Mutating a nanobody against a bacterial folate enzyme

The target is a bacterial 5-formyltetrahydrofolate cyclo-ligase: MKNSVLKERVRSAVLERRREMAFEDVYRKSSLIQKRLIGSPFYAEAGVILLYSSFSNEVLTDELFETAIREGREAAYPRVLRGGGRHLAFFKVKSLKELAPGSYDIPEPAEREERAQAGSFDLVVVPGVAFDEKGGRLGYGKGYYDRALSGIECPIVALAYEFQVLKEDIPVEPHDVRVSAIVTEKRLIATG

The starting nanobody, numbered sequentially along its chain, is: EVQLVESGGGLVQTGGSLRLSCTASGSLASFAIMGWYRQVPGTQYELVAGISSNGKTGYEDSVKGRFTISRDNAKNTLYLQMNSLKPEDTGMYYCAGIKRGSTPWSWGQGTQVTVSS

Structure prediction before any mutation:
């Protein structure tokens, strides 16, 4: 069986289950997950954090953003660049009001000439569809994060619901981003 | 490469105390992220207590108020003071961290903590 077929089966199964979550559970579990990350050494060490805007029942990040800004930290969000190359750019924001619906109706910062460089982050927080306990990450299959985060030298931490963490290994390719830790509503997993 | 070596584990009765130590062969200050992680059979490494390079600490809810993480950079040693131990605290405890400017984990070999009823 080709890895692409296996990945699509996993993706479809996990997305179906995530789609079925009631918003009350999304909100409650996201709050637990965000508080767990905030209480971790990953967050404590980070002055500049790359976040994501939540899409389709992904773990919410607004509480994490507001806490970071209140504490004098900096936060950036990705924007999908035009041109079909599946490129992301990053922009620092000071308020969630700076995010407006963009590609795929996902809130994005406005494009500006001043970009945050990938090398300037102390912590990168990523979503995904599924994860394994060794830090394998399965995204939506478009490769945006894998391209944008190639060569990142800071910790990459996933936010996920416990059901998104698989006991079996995900068939990752050499260029796929691996995460340093996974934070769920139940625990923080060190993937090393 | 810095090696991490844990000590201080053992058998202790419920309500007892242990102090775990983790000694680095090089500079402990080279780690941006340090912590104690626990593994019980059938689980993955889970954070128990962490400490940042500037001394900020964090704990899993199940151990808050009972465990204290600290570091002594002059001795290149990370500590975990474990008080009011419960049987559910039983497990293999690992000292682990990520060096500044890096992504790979560095792990010790582990020290067993067993809490009897």
């Amino acid at each position: 069986m080709k890895n692409s077929v296996l990945k699509e089966r996993v993706r479809s199964a996990v997305l179906e289950r995530r789609r079925e979550m009631a918003f009350e559970d999304v909100y409650r579990k996201s709050s637990l997950i965000q508080k767990r990350l905030i209480g971790s050494p990953f967050y404590a060490e980070a002055g500049v954090i790359l976040l994501y805007s939540s899409f389709s029942n992904e773990v919410l990040t607004d509480e994490l953003f507001e806490t970071a800004i209140r504490e004098g930290r900096e936060a950036a969000y990705p924007r999908v660049l035009r041109g079909g190359g599946r490129h992301l750019a990053f922009f620092k924001v000071k308020s969630l009001k700076e995010l407006a619906p963009g590609s795929y109706d996902i809130p994005e910062p406005a494009e500006r000439e001043e970009r945050a460089q990938a090398g300037s982050f102390d912590l990168v927080v990523v979503p995904g569809v599924a994860f394994d306990e060794k830090g394998g990450r399965l995204g939506y299959g478009k490769g945006y994060y894998d391209r944008a985060l190639s060569g990142i030298e800071c910790p990459i931490v996933a936010l996920a619901y416990e059901f998104q963490v698989l006991k079996e290994d995900i068939p990752v390719e050499p260029h796929d981003v691996r995460v340093s830790a996974i934070v769920t509503e139940k625990r923080l997993i060190a993937t090393g | 490469e810095v090696q991490l070596v844990e000590s201080g584990g053992g058998l202790v009765q419920t309500g007892g105390s242990l102090r775990l130590s983790c000694t680095a062969s090089g500079s402990l200050a080279s780690f941006a992220i340090m912590g104690w992680y626990r593994q019980v059979p059938g689980t993955q490494y889970e954070l128990v207590a962490g400490i940042s390079s500037n001394g900020k600490t964090g704990y899993e809810d199940s151990v808050k108020g009972r465990f204290t993480i600290s570091r002594d950079n002059a001795k290149n040693t990370l500590y975990l003071q474990m008080n009011s131990l419960k049987p559910e605290d039983t497990g293999m405890y690992y000292c682990a961290g990520i060096k500044r400017g890096s992504t790979p984990w560095s792990w010790g070999q582990g020290t067993q903590v067993t809490v009897s009823s």

All structures and effects on binding here are a model's predictions, not measurements.

How would you describe the predicted impact of the nanobody mutations S52→R, S102→R and T103→V? Result: Strongly negative, most likely. In the parent sequence, CDR2's S52 rests against the target's A44 and E45. In CDR3, S102 forms a backbone hydrogen bond with the target's E153, and T103 lies against E153 and C154. The model cannot place the mutant reliably. Arginine may be too bulky where serine fitted, but no single mutation can be blamed. The parent sequence stays.

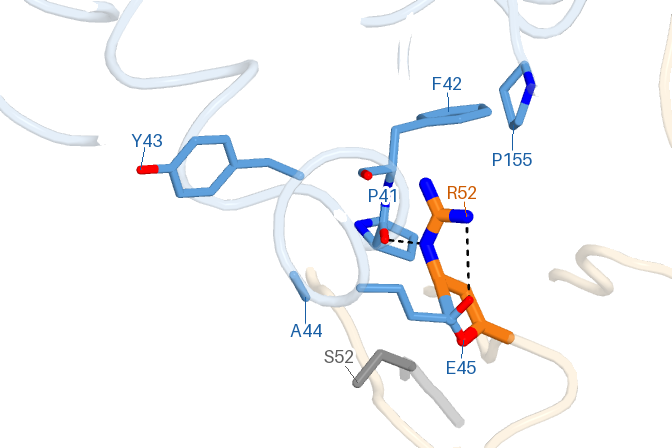
S52→R near target residues P41 to E45 and P155, with the old side chain gray, the new one orange and the target's residues blue. These views use one predicted model apiece and draw its polar contacts as dashes; the text goes by what most predictions agree on, which may be fewer bonds.

How would I33→Y, G50→Q and S53→Y change the modelled interaction? Result: They would weaken it greatly. CDR1's I33 nestles against P41, F42 and E45 on a target helix. In CDR2, G50 grazes P41, and S53 hydrogen-bonds to E45. All three replacements are larger, so crowding could explain why no dependable binding mode emerges, though their effects can't be separated. None is kept.

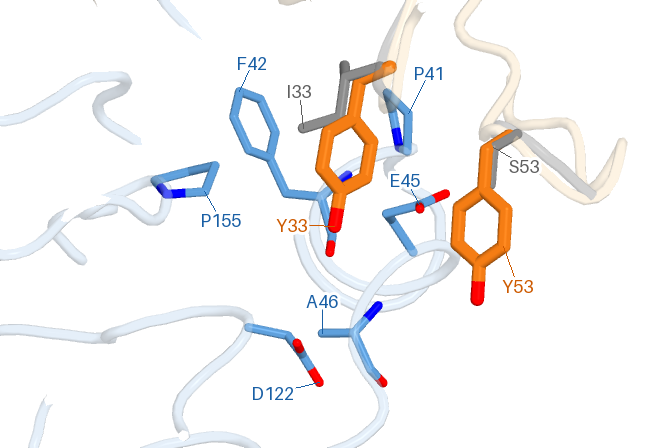
I33→Y and S53→Y laid onto the parent's pose, near target residues P41, F42, E45 and P155.

Is predicted binding tighter or looser after I33→T alone? Result: Much looser. The mutant has no convincing docked position. Isoleucine offers pure hydrocarbon to the rings of the target's P41 and F42, while threonine is shorter and carries a hydroxyl. Either the lost bulk or the added polarity could be responsible. I33 stays.

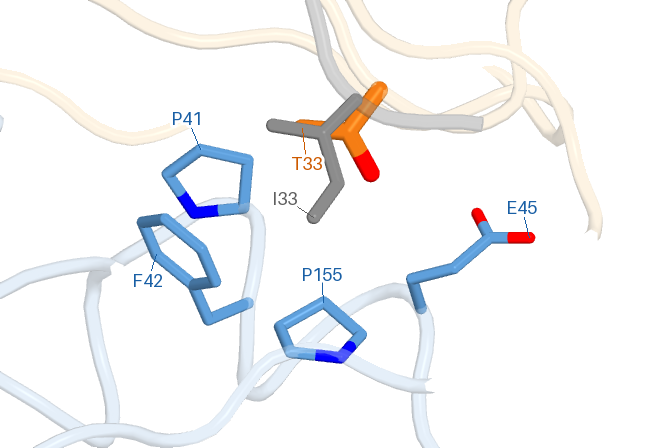
I33→T laid onto the parent's pose, beside target residues P41, F42, E45 and P155.

Up, down or flat: where does A32→G send predicted binding? Result: Up. In CDR1, A32 leans on the target's E45, whereas glycine only brushes it. Less contact doesn't itself explain a gain, but removing the methyl group may relieve crowding or let the loop settle more comfortably. This mutant becomes the parent sequence.

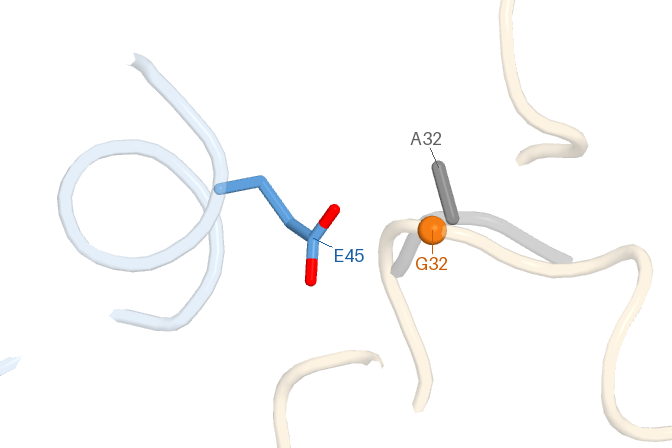
A32→G beside the target's E45.

Is G32→V predicted to improve on the parent sequence? Result: No, it is a large step backward. Glycine's light touch on the target's E45 gives way to a complex the model can't settle on. Glycine ranks above alanine and branched valine far below, suggesting that this position has little room for a side chain. G32 stays.

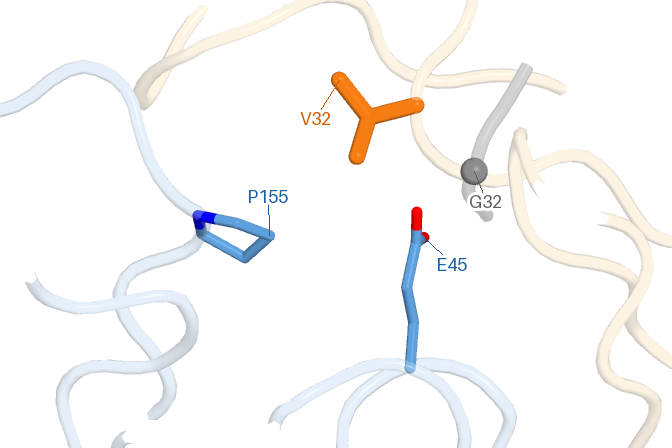
G32→V near the target's E45 and P155.

What is I33→H expected to do to binding? Result: It erodes it badly. Isoleucine's fit against the target's P41, F42 and E45 is replaced by no trustworthy pose. Histidine's polar ring plausibly suits this greasy patch poorly, in both shape and chemistry. The parent sequence is unchanged.

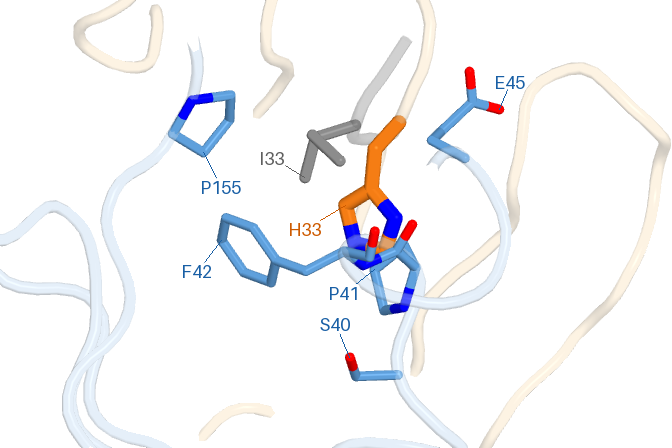
I33→H laid onto the parent's pose, with target residues S40, P41, F42, E45 and P155.

What is the predicted impact of I33→V? Result: Positive, most likely. Valine keeps isoleucine's contacts with the target's P41 and F42 but no longer presses on E45, and the nanobody's I98 now reaches the target's P155. Valine is nearly the same shape as threonine, so threonine's trouble probably lay in its hydroxyl rather than its size. The patch seems to prefer a compact, nonpolar side chain. V33 joins G32 in the parent sequence.

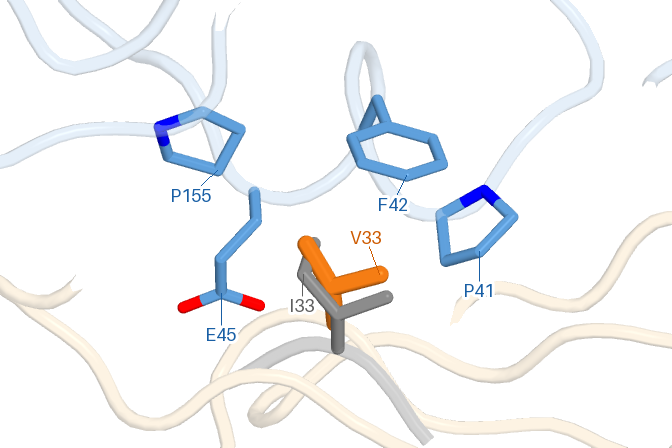
I33→V beside target residues P41, F42, E45 and P155.

How would G58→A, I98→T and S102→T alter the computed interaction? Result: They would weaken it sharply. In the parent, CDR2's G58 just skims the target's G39, CDR3's I98 sits against F42 and P155, and S102 bonds to the backbone of E153. The mutant cannot be docked with any certainty. Threonine at 98 again puts a hydroxyl by F42, a plausible culprit, but the added methyl groups at 58 and 102 could also matter. All three are dropped.

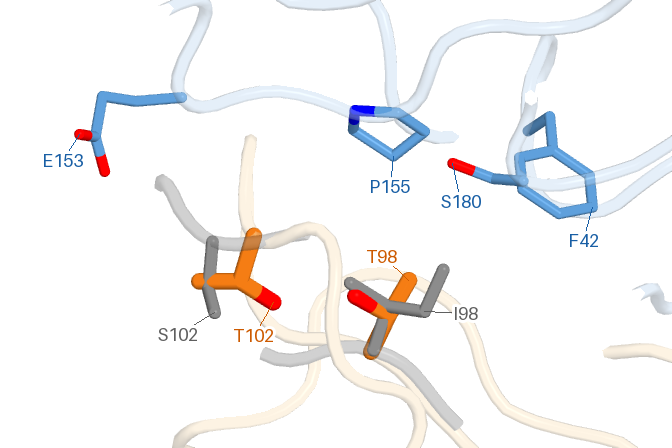
S102→T and I98→T laid onto the parent's pose, with target residues F42, E153, P155 and S180.

Should we expect tighter or looser binding after T103→N? Result: Neither, really. Like threonine, asparagine lies against the target's E153 and C154. It adds hydrogen bonds to the backbone of I152 and C154, plus a backbone-to-backbone bond with E153, while the nanobody's K56 picks up contact with the target's A44. An amide suits a loop with exposed backbone, but these bonds may only repay the cost of displacing water. The parent keeps T103.

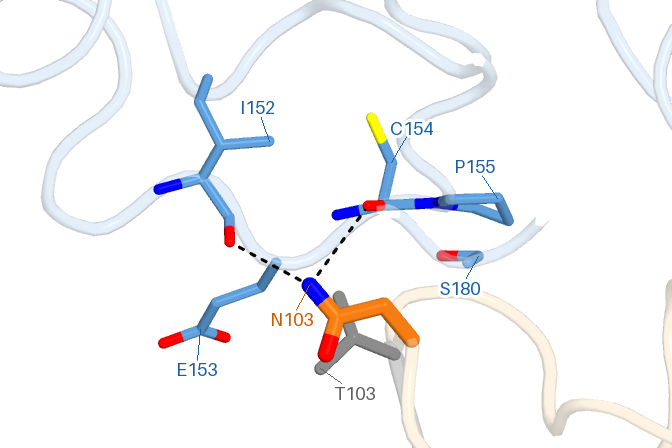
T103→N alongside target residues I152 to P155 and S180.

Does S53→G move predicted binding up, down or not at all? Result: Far down. S53 holds the target's E45 through both its backbone and its side chain, and with glycine the model finds no reliable arrangement. Glycine removes the hydroxyl and makes the backbone more flexible, either of which could undo that grip on the carboxylate. S53 stays.

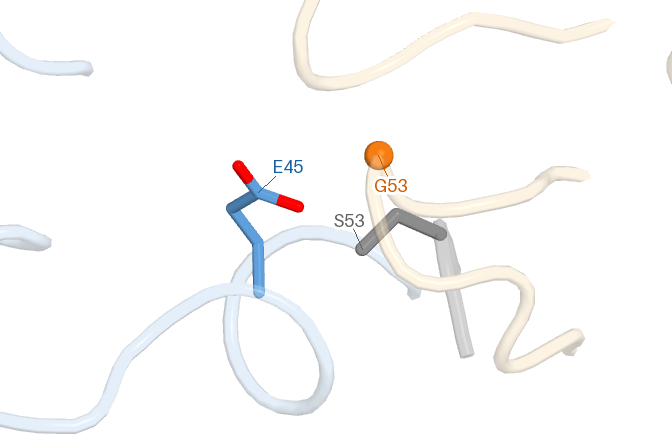
S53→G beside the target's E45.

Is S52→A a predicted improvement on the parent sequence? Result: No, it is roughly equal. In this parent, S52 rests on the target's A44, and alanine touches both A44 and E45. Unlike its neighbor S53, this serine apparently can spare its hydroxyl, and a methyl group fits about as well. The mutation is not adopted here.

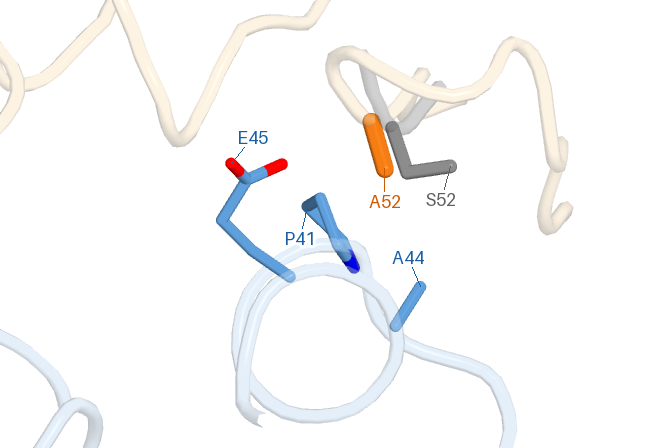
S52→A near target residues P41, A44 and E45.

Briefly, how do S52→A, R100→K and T103→N together change predicted binding? Result: They boost it. A52 again touches the target's A44 and E45, N103 again bonds to the backbone from I152 to C154, and the nanobody's K56 meets A44. CDR3's R100 formed a salt bridge with the target's E45 in the starting design but only grazes it in this parent, and lysine does likewise.

S52→A and T103→N each made little difference alone, and R100→K has no separate test. The gain could come from lysine or from the combination, and the contacts don't say which. All three enter the parent sequence.

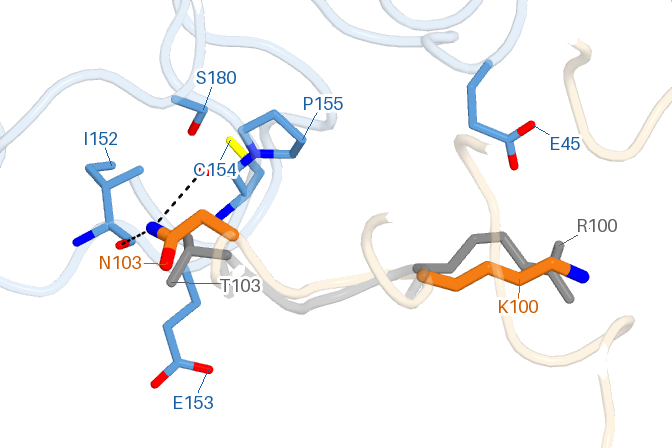
T103→N and R100→K with target residues E45, I152 to P155 and S180.

How would you rate the modelled impact of K100→P? Result: Very negative, most likely. Lysine has only a glancing contact with the target's E45, yet the mutant has no credible pose. Proline restricts the backbone and may distort CDR3, and it also removes a positive charge near E45 that both arginine and lysine supply. K100 stays.

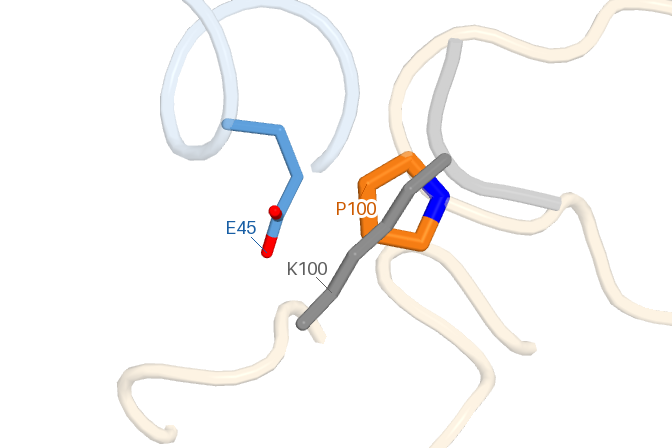
K100→P near the target's E45.

What would T57→Y do to the predicted interaction? Result: It would weaken it. Neither threonine nor tyrosine at this CDR2 position makes lasting contact with the target. Elsewhere, the nanobody's N54 gains a hydrogen bond to the backbone of the target's A44, but K56 loses touch with A44, and framework W107 with the target's G192. The effect seems indirect, perhaps a small shift in how the nanobody sits. T57 stays.

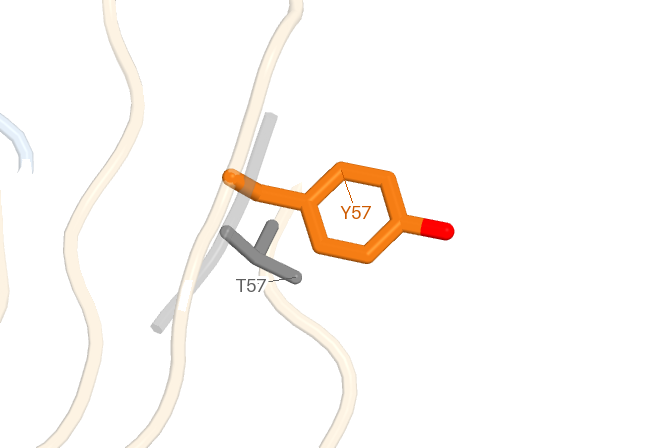
T57→Y, with no target residue close enough to be drawn.

Tighter or looser in the model after I98→Y? Result: Looser. Tyrosine keeps isoleucine's contacts with the target's F42 and P155, and also reaches and hydrogen-bonds to S180. The nanobody gains other contacts too: L47 with the target's P41, N54 with A44, and K100 with E153. But S102 and N103 lose their backbone bonds to the target's E153, and N103 loses its bond to I152. The larger ring may nudge CDR3 off that loop, costing more than it earns. I98 stays.

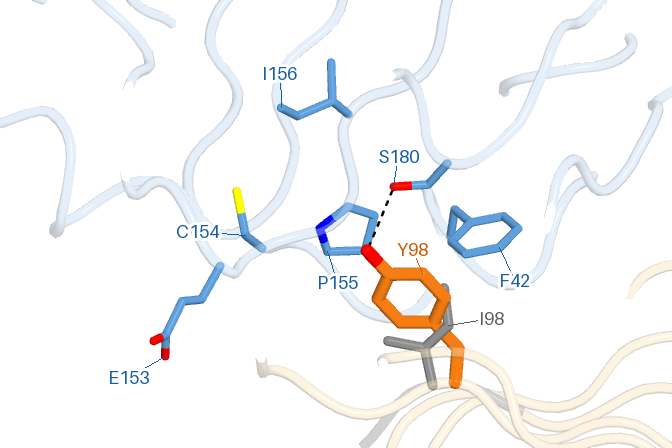
I98→Y among target residues F42, E153 to I156 and S180.

The best design overall carries A32→G, I33→V, S52→A, R100→K and T103→N. It is predicted to bind far better than the start, with a confidently modelled interface.

Its sequence is: EVQLVESGGGLVQTGGSLRLSCTASGSLASFGVMGWYRQVPGTQYELVAGIASNGKTGYEDSVKGRFTISRDNAKNTLYLQMNSLKPEDTGMYYCAGIKKGSNPWSWGQGTQVTVSS

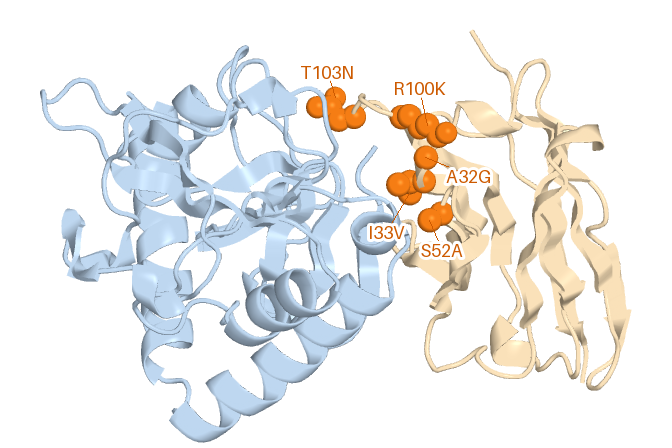
The final complex, with the target pale blue, the nanobody pale orange and the side chains that differ from the start as orange spheres.

So what does this target want? Along its P41 to E45 helix, the predictions favor compact nanobody residues: glycine at 32, nonpolar valine at 33, alanine or serine at 52, and serine at 53 to hydrogen-bond with E45. In CDR3, they favor isoleucine at 98 against the target's F42 and P155, a positive residue at 100, and S102 and N103 pairing with the backbone around the target's E153, although asparagine alone does no better than threonine.

The rest of the modelled interface was never mutated, so its preferences are untested. The nanobody's Y45 and L47 pair backbones with the target's strand at A190 and L188, and the aromatic Y37, W105 and W107 cover A190, with W105 also reaching F42. The nanobody's E46 and E60 form salt bridges with the target's R187 and R36, and its Q44 hydrogen-bonds to the target's E133.

The predictions argue against bulk at 32, polar side chains at 33, glycine at 53, proline at 100 and tyrosine at 57 or 98. They favor a snug fit that preserves CDR3's backbone pairing over simply adding contacts.